# Designing a minibinder against a bacterial nucleotidyltransferase domain protein

The target was a bacterial nucleotidyltransferase domain-containing protein, possibly represented here by a single domain.

Target sequence: MTRRIVAKINPKKIILFGSYAHGKPNKDSDIDLFIIKETTLSSSKRFGLVSDALYPRLIPMDFIIKTPGEIKKRLKGFDPFIKDIMTRGKVLYENK

Starting binder: MSRRRRRRRYERVSDRLRERLVSELRDLYARVLRIARERGDERILDEADSFRDRIEYIASKPSMSEEEFRREVEEAREAYAEWFKRYQ

This is the structural model for those sequences.
Amino acid sequence: MTRRIVAKINPKKIILFGSYAHGKPNKDSDIDLFIIKETTLSSSKRFGLVSDALYPRLIPMDFIIKTPGEIKKRLKGFDPFIKDIMTRGKVLYENK
Amino acid sequence: MSRRRRRRRYERVSDRLRERLVSELRDLYARVLRIARERGDERILDEADSFRDRIEYIASKPSMSEEEFRREVEEAREAYAEWFKRYQ
Repeated sequence: MTRRIVAKINPKKIILFGSYAHGKPNKDSDIDLFIIKETTLSSSKRFGLVSDALYPRLIPMDFIIKTPGEIKKRLKGFDPFIKDIMTRGKVLYENK
Repeated sequence: MSRRRRRRRYERVSDRLRERLVSELRDLYARVLRIARERGDERILDEADSFRDRIEYIASKPSMSEEEFRREVEEAREAYAEWFKRYQ
């Protein structure tokens, strides 16, 4: 799973969040991935890129894709959602 | 023909509940956008994008349990309330 994303997308970082990272997942829970990647694509095109790279999906999963610059900008302001992901998420992959 | 009560004893969120609560969050987002535009501040508009991202995350979770879904919605509501205090 992570290898397919890395091979197809070449992200800087992949962070697991949501119930699988620090909650009580059940058999119906999605795997939630926060993907950090340099890109000029719009948000909708980023989701399509990742979704296409993982087709067909073997397990339920969801993605949020942001650039490092977008994350830096959000963290300067008010963004408790991204702050929690960056501080309490589990890093699955990091490119140096 | 379908499973009894969509397995409510396992607390899986129904489509109707999901749509109702997501609609409420979108109404809050509309209020955030109105405030941000009235202030004309690009930084405040960027912060409004956080609410959109969170709503889209919540809306994209078809198999989230009802307990987990309600928690996510409540956390989003709390974020709106805190944001509003910063800009009163």

All structures and outcomes below were predicted by computer, and none was verified experimentally.

## 1. E47→D and R54→Q

With E47→D and R54→Q in the binder's second helix, the modelled interface deteriorated. E47 had touched target G77 and F78 and hydrogen-bonded to the F78 backbone, while R54 had rested on target F81. The variant could not be placed reliably, so its contacts were unknown, and the starting design remained the incumbent.

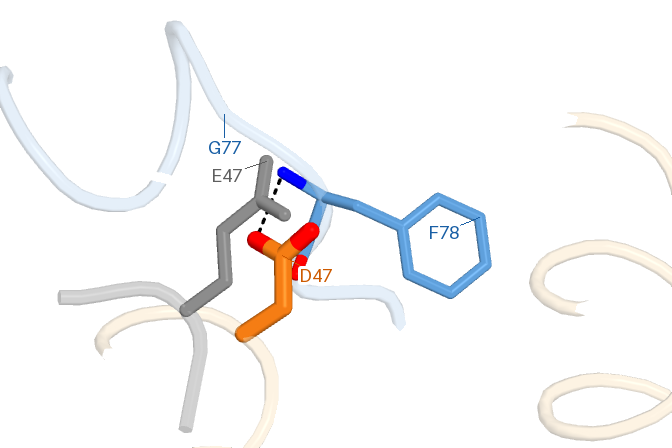
E47→D near target G77 and F78, with the old side chain gray, the new one orange and target residues blue. The close-ups each come from a single predicted structure, whose polar contacts are dashed; the description keeps to bonds found in a majority of the models.

## 2. S65→L

The loop substitution S65→L raised computed binding sharply and was carried forward. Serine and leucine both only grazed target N26. Nearby, the backbone of binder S63 gained a hydrogen bond to N26, although several other contacts disappeared. Leucine may have helped indirectly, by settling the loop into a better shape.

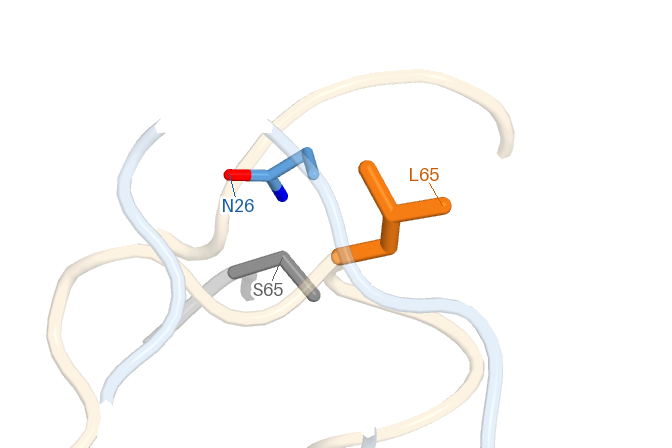
S65→L beside target N26.

## 3. E47→D

On its own, E47→D was predicted to be damaging and was dropped. Aspartate, one methylene shorter than glutamate, kept both the packing on target F78 and the hydrogen bond to its backbone. The contacts therefore left the decline unexplained.

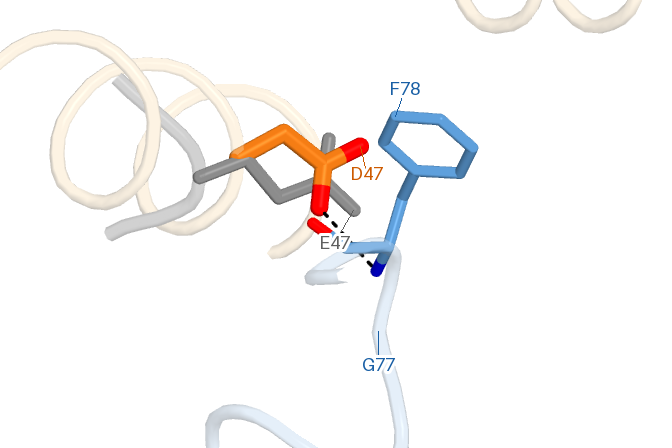
E47→D near target G77 and F78.

## 4. E47→Q and R86→G

The design carrying E47→Q and R86→G was expected to be a much weaker binder than the incumbent. Glutamine preserved the contacts of E47, but glycine in the third helix gave up arginine's packing on target F78. Binder F51 also left F78, and binder E68 lost a hydrogen bond to target S19. Uncovering the aromatic ring was a plausible cause, though neither substitution was isolated.

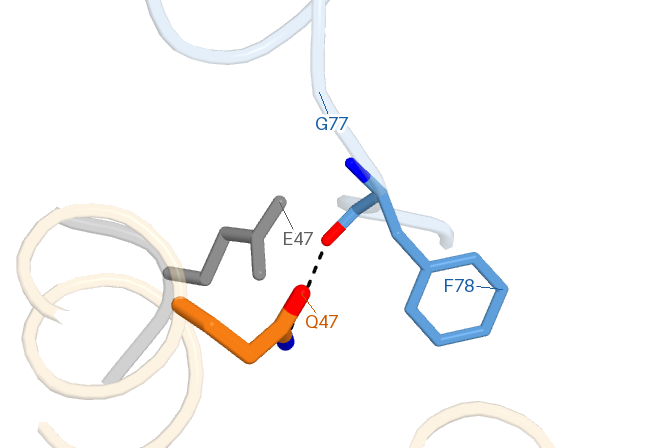
E47→Q near target G77 and F78.

## 5. S60→A and S63→G

Computed binding fell steeply with S60→A and S63→G, and the pair was discarded. Alanine had no hydroxyl to maintain the hydrogen bond from S60 to target D62. In the following loop, glycine lost the bonds S63 had made to target N26 and the D28 backbone. A new hydrogen bond from binder Y57 to target D32 apparently could not compensate.

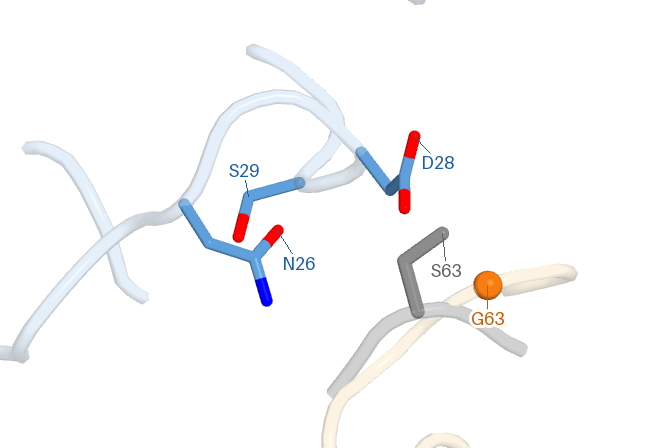
S63→G near target N26, D28 and S29.

## 6. S60→D and R86→H

S60→D with R86→H was predicted to be severely damaging, leaving the incumbent in place. Aspartate lost serine's hydrogen bond to target D62 and brought negative charge toward an acidic patch. Histidine failed to keep arginine's contact with target F78, and binder S63 lost its bond to target N26. Either substitution could have been responsible.

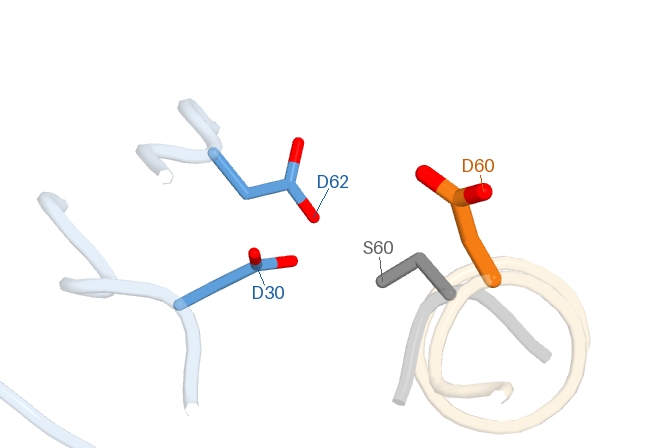
S60→D near target D30 and D62.

## 7. S50→G and R54→F

The modelled interface improved with S50→G and R54→F, and this design became the incumbent. Glycine surrendered serine's hydrogen bond to target D79. Phenylalanine packed on target F81 as arginine had, but now ring against ring. On the third helix, binder A79 and Y80 reached target P80, and Y80 also met target F78. This nonpolar packing may have outweighed the losses, which included the bond from binder S60 to target D62.

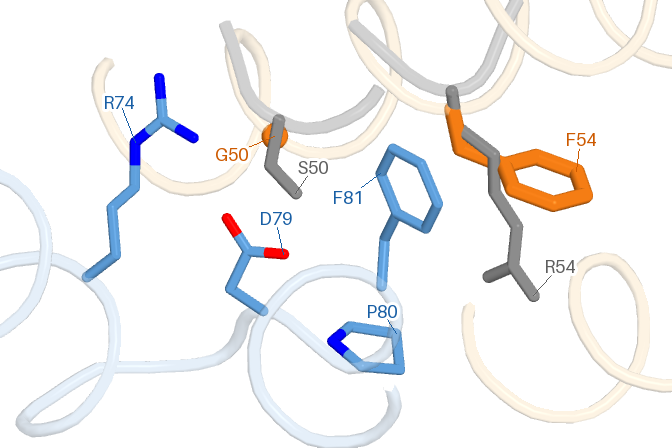
S50→G and R54→F with target R74, D79, P80 and F81.

## 8. S63→H

S63→H was predicted to be tolerated but offered no gain, so it was not kept. Histidine lost the hydrogen bond to the backbone of target D28, while still packing on that residue. The bond to target N26 survived, as suited an interaction made through the binder's main chain.

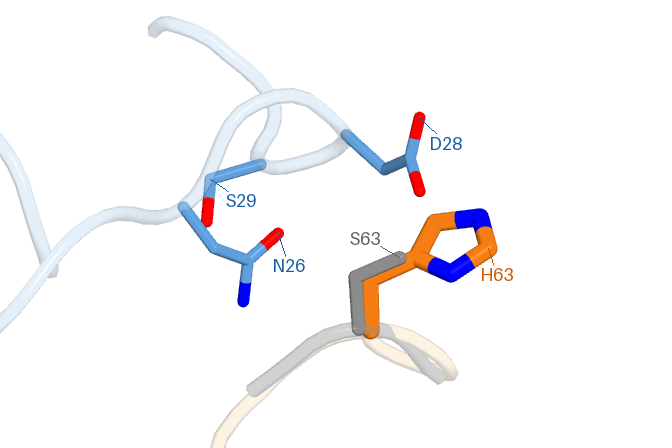
S63→H near target N26, D28 and S29.

## 9. F54→I

F54→I sent computed binding far below the incumbent's. Isoleucine still touched target F81, but binder Y80 came away from target F78 and P80, while binder F51, E82 and R86 met F78 instead. Hydrophobicity alone seemed insufficient at position 54, where a flat ring probably fitted better than a branched chain.

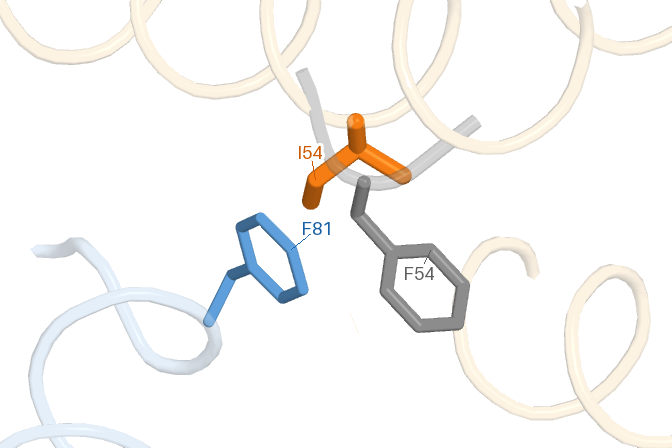
F54→I against target F81.

## 10. E47→D and S63→R

The modelled interface held about level with E47→D and S63→R, and neither was retained. Aspartate kept its contacts with target F78 but no longer touched G77. Arginine preserved serine's contacts and added a salt bridge to target D30. That bridge might have offset a cost from aspartate, although the background had changed since design 3.

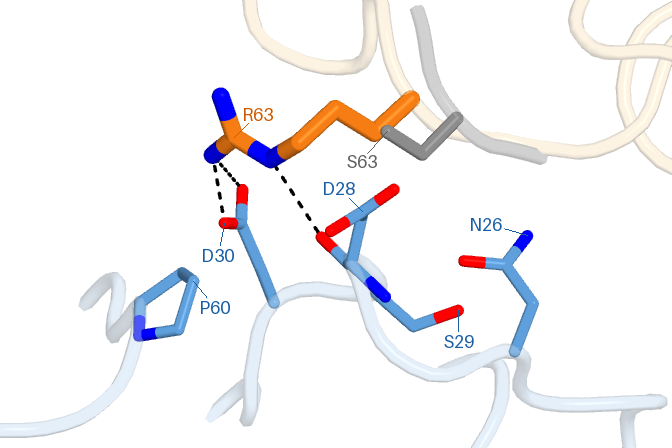
S63→R with target N26, D28, S29, D30 and P60.

## 11. D46→I and Y57→W

D46→I and Y57→W, both in the second helix, were together predicted to be advantageous and produced a new incumbent. Isoleucine traded a salt bridge with target K73 for packing on target R74. Tryptophan kept tyrosine's contacts with target F17 and F81, extended to G18 and D32, and hydrogen-bonded to D32. Binder E68 also gained a bond to the backbone of target K24. The larger indole ring, with its NH donor, seemed well suited to a site mixing aromatic and acidic residues, but the credit could not be divided.

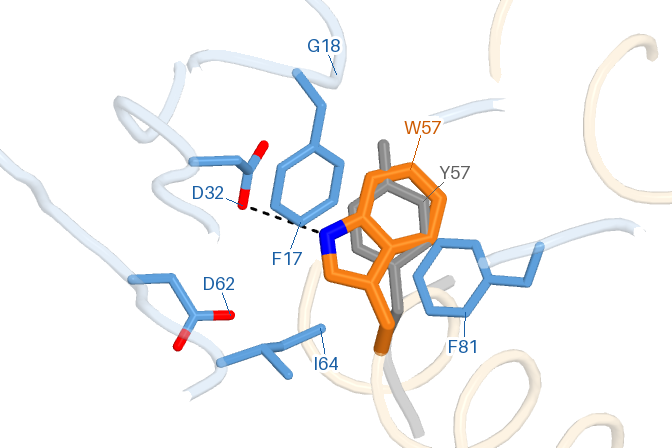
Y57→W with target F17, G18, D32, D62, I64 and F81.

## 12. E67→Q

Computed binding was essentially unchanged by E67→Q, which was not adopted. Neither side chain made lasting contact with the target from this third-helix position, so removing the charge presumably mattered little.

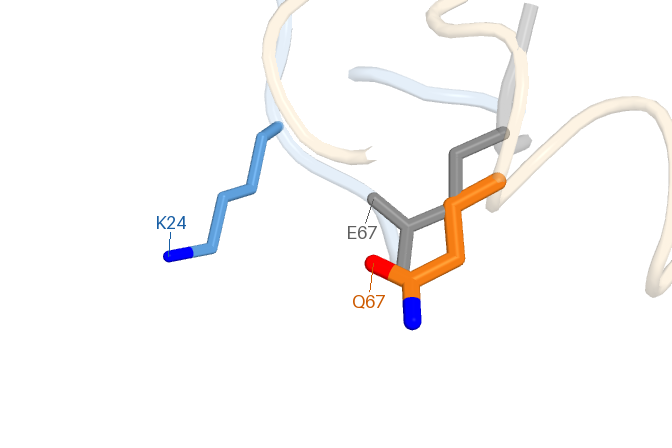
E67→Q with target K24.

## 13. E72→K and Y80→H

The combination of E72→K and Y80→H was predicted to be tolerated, and the incumbent stood. Position 72 stayed clear of the target with either charge. Histidine lost tyrosine's packing on target F78 and P80, but binder F51 and A79 picked up contacts with F78, perhaps making up the difference.

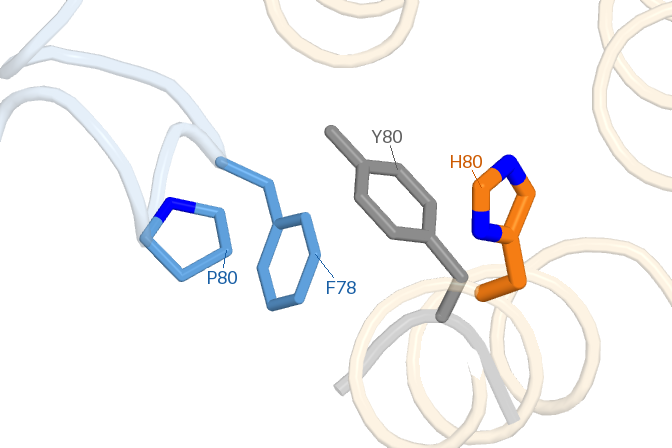
Y80→H near target F78 and P80.

## 14. Y80→E

Y80→E gave a design expected to be a weaker binder, and it was rejected. Like histidine, glutamate left target F78 and P80 while binder F51 and A79 moved onto F78. Lost packing alone was therefore an unlikely explanation. Negative charge may have suited this nonpolar patch poorly, and binder R12 also came close to the like-charged target K27.

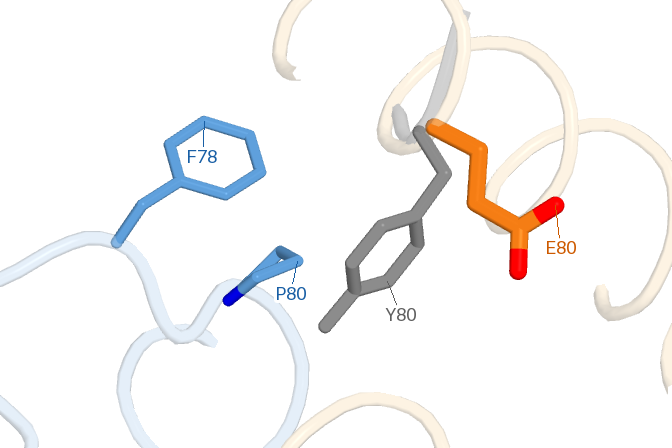
Y80→E near target F78 and P80.

## 15. E68→N and Y80→L

The modelled interface deteriorated with E68→N and Y80→L, so both were dropped. From the third helix, E68 had hydrogen-bonded to target S19 and the K24 backbone, whereas the shorter asparagine only brushed K24. Leucine lost tyrosine's contacts with target F78 and P80, and binder W57 slipped off target G18. The pairing left open which loss mattered more.

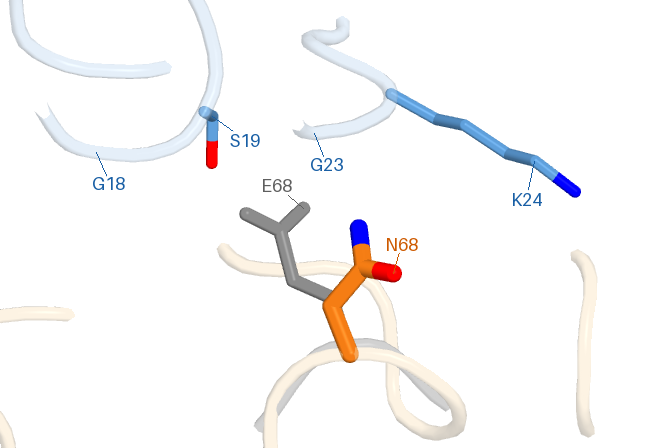
E68→N with target G18, S19, G23 and K24.

## 16. I46→L and K61→E

I46→L with K61→E drove computed binding down sharply and was discarded. Leucine shifted the packing at position 46 from target R74 to K73. In the loop, K61 had formed salt bridges with target D30, D32 and D62, and glutamate placed a negative charge among those same aspartates. Repulsion was the likeliest cause, though it was not tested separately.

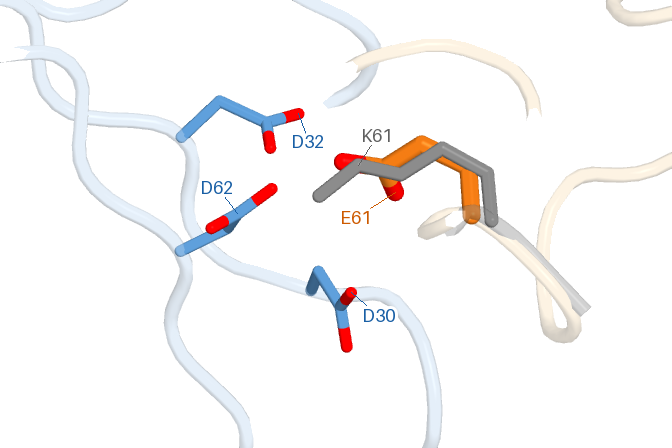
K61→E among target D30, D32 and D62.

## 17. F54→H and Y80→L

With F54→H and Y80→L, computed binding stayed close to the incumbent's, and neither was kept. Histidine still packed on target F81, consistent with a preference for a flat ring at position 54. Leucine again made no stable target contact. Its tolerance here suggested that E68→N had been the costlier substitution in design 15.

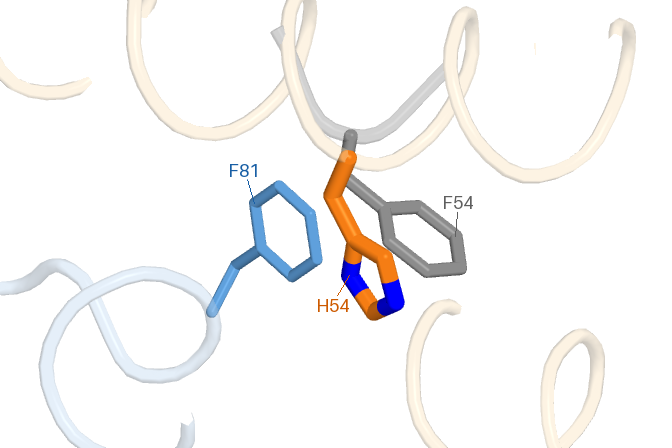
F54→H against target F81.

## 18. W57→N and A79→W

W57→N with A79→W was predicted to be highly damaging and was rejected. W57 had spanned target F17, G18, D32 and F81, and A79 had sat against target P80. No dependable binding arrangement emerged for the variant. Removing a large anchor, crowding a small site, or both could have accounted for this.

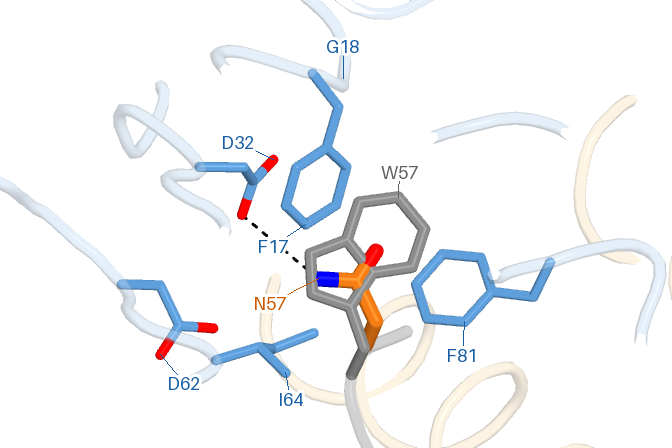
W57→N with target F17, G18, D32, D62, I64 and F81.

## 19. E67→D and A79→P

Computed binding went down with E67→D and A79→P, and the incumbent was retained. Position 67 remained out of steady contact. Proline packed on target F78, whereas alanine had packed on target P80. Lacking a backbone NH, proline may also have distorted the third helix.

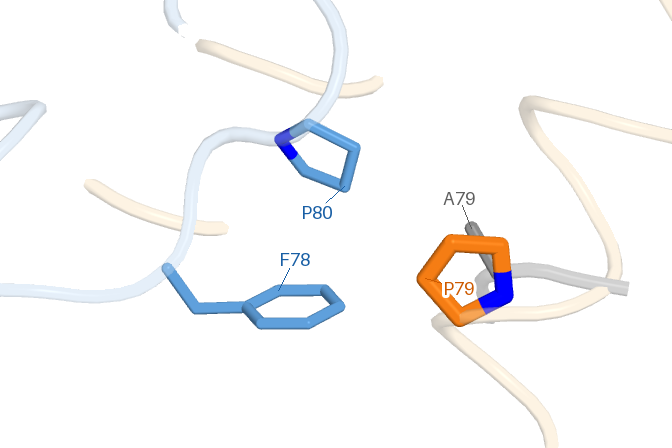
A79→P near target F78 and P80.

## What this target wants from a binder

The best design was design 11, which carried D46→I, S50→G, R54→F, Y57→W and S65→L. Its interface was modelled with confidence, and it was expected to be a much stronger binder than the starting design.

Final binder: MSRRRRRRRYERVSDRLRERLVSELRDLYARVLRIARERGDERILIEADGFRDFIEWIASKPSMLEEEFRREVEEAREAYAEWFKRYQ

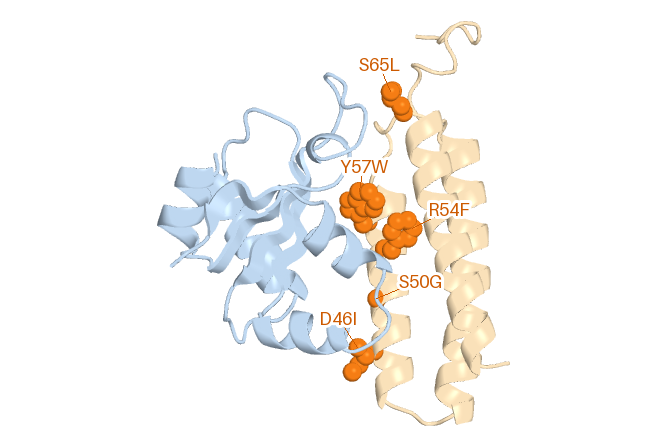
The final complex, with the target pale blue, the binder pale orange and side chains that differ from the start as orange spheres.

The predictions favored aromatic packing along the binder's second helix: a flat ring at 54 against target F81, and tryptophan at 57 reaching target F17, G18, D32 and F81. In the best design, binder E47, A79, Y80, W83 and R86 covered target F78 and P80, while I46 rested on target R74. Leucine at 65 was the only substitution that helped alone, despite its scant direct contact.

On the polar side, the predictions favored a positive charge at binder 61 facing target D30, D32 and D62, a hydroxyl at 60, and a glutamate at 68 long enough to reach target S19 and K24. Binder D53 bridged target K66 and R74 but was never varied. Positions 67 and 72 appeared permissive, and 63 accepted histidine or arginine.

The clearest things to avoid were isoleucine at 54, glutamate at 80 and, on its own, aspartate at 47. Evidence from paired substitutions also argued against acids at 60 or 61, a small residue at 57, tryptophan or proline at 79, and giving up the arginine at 86.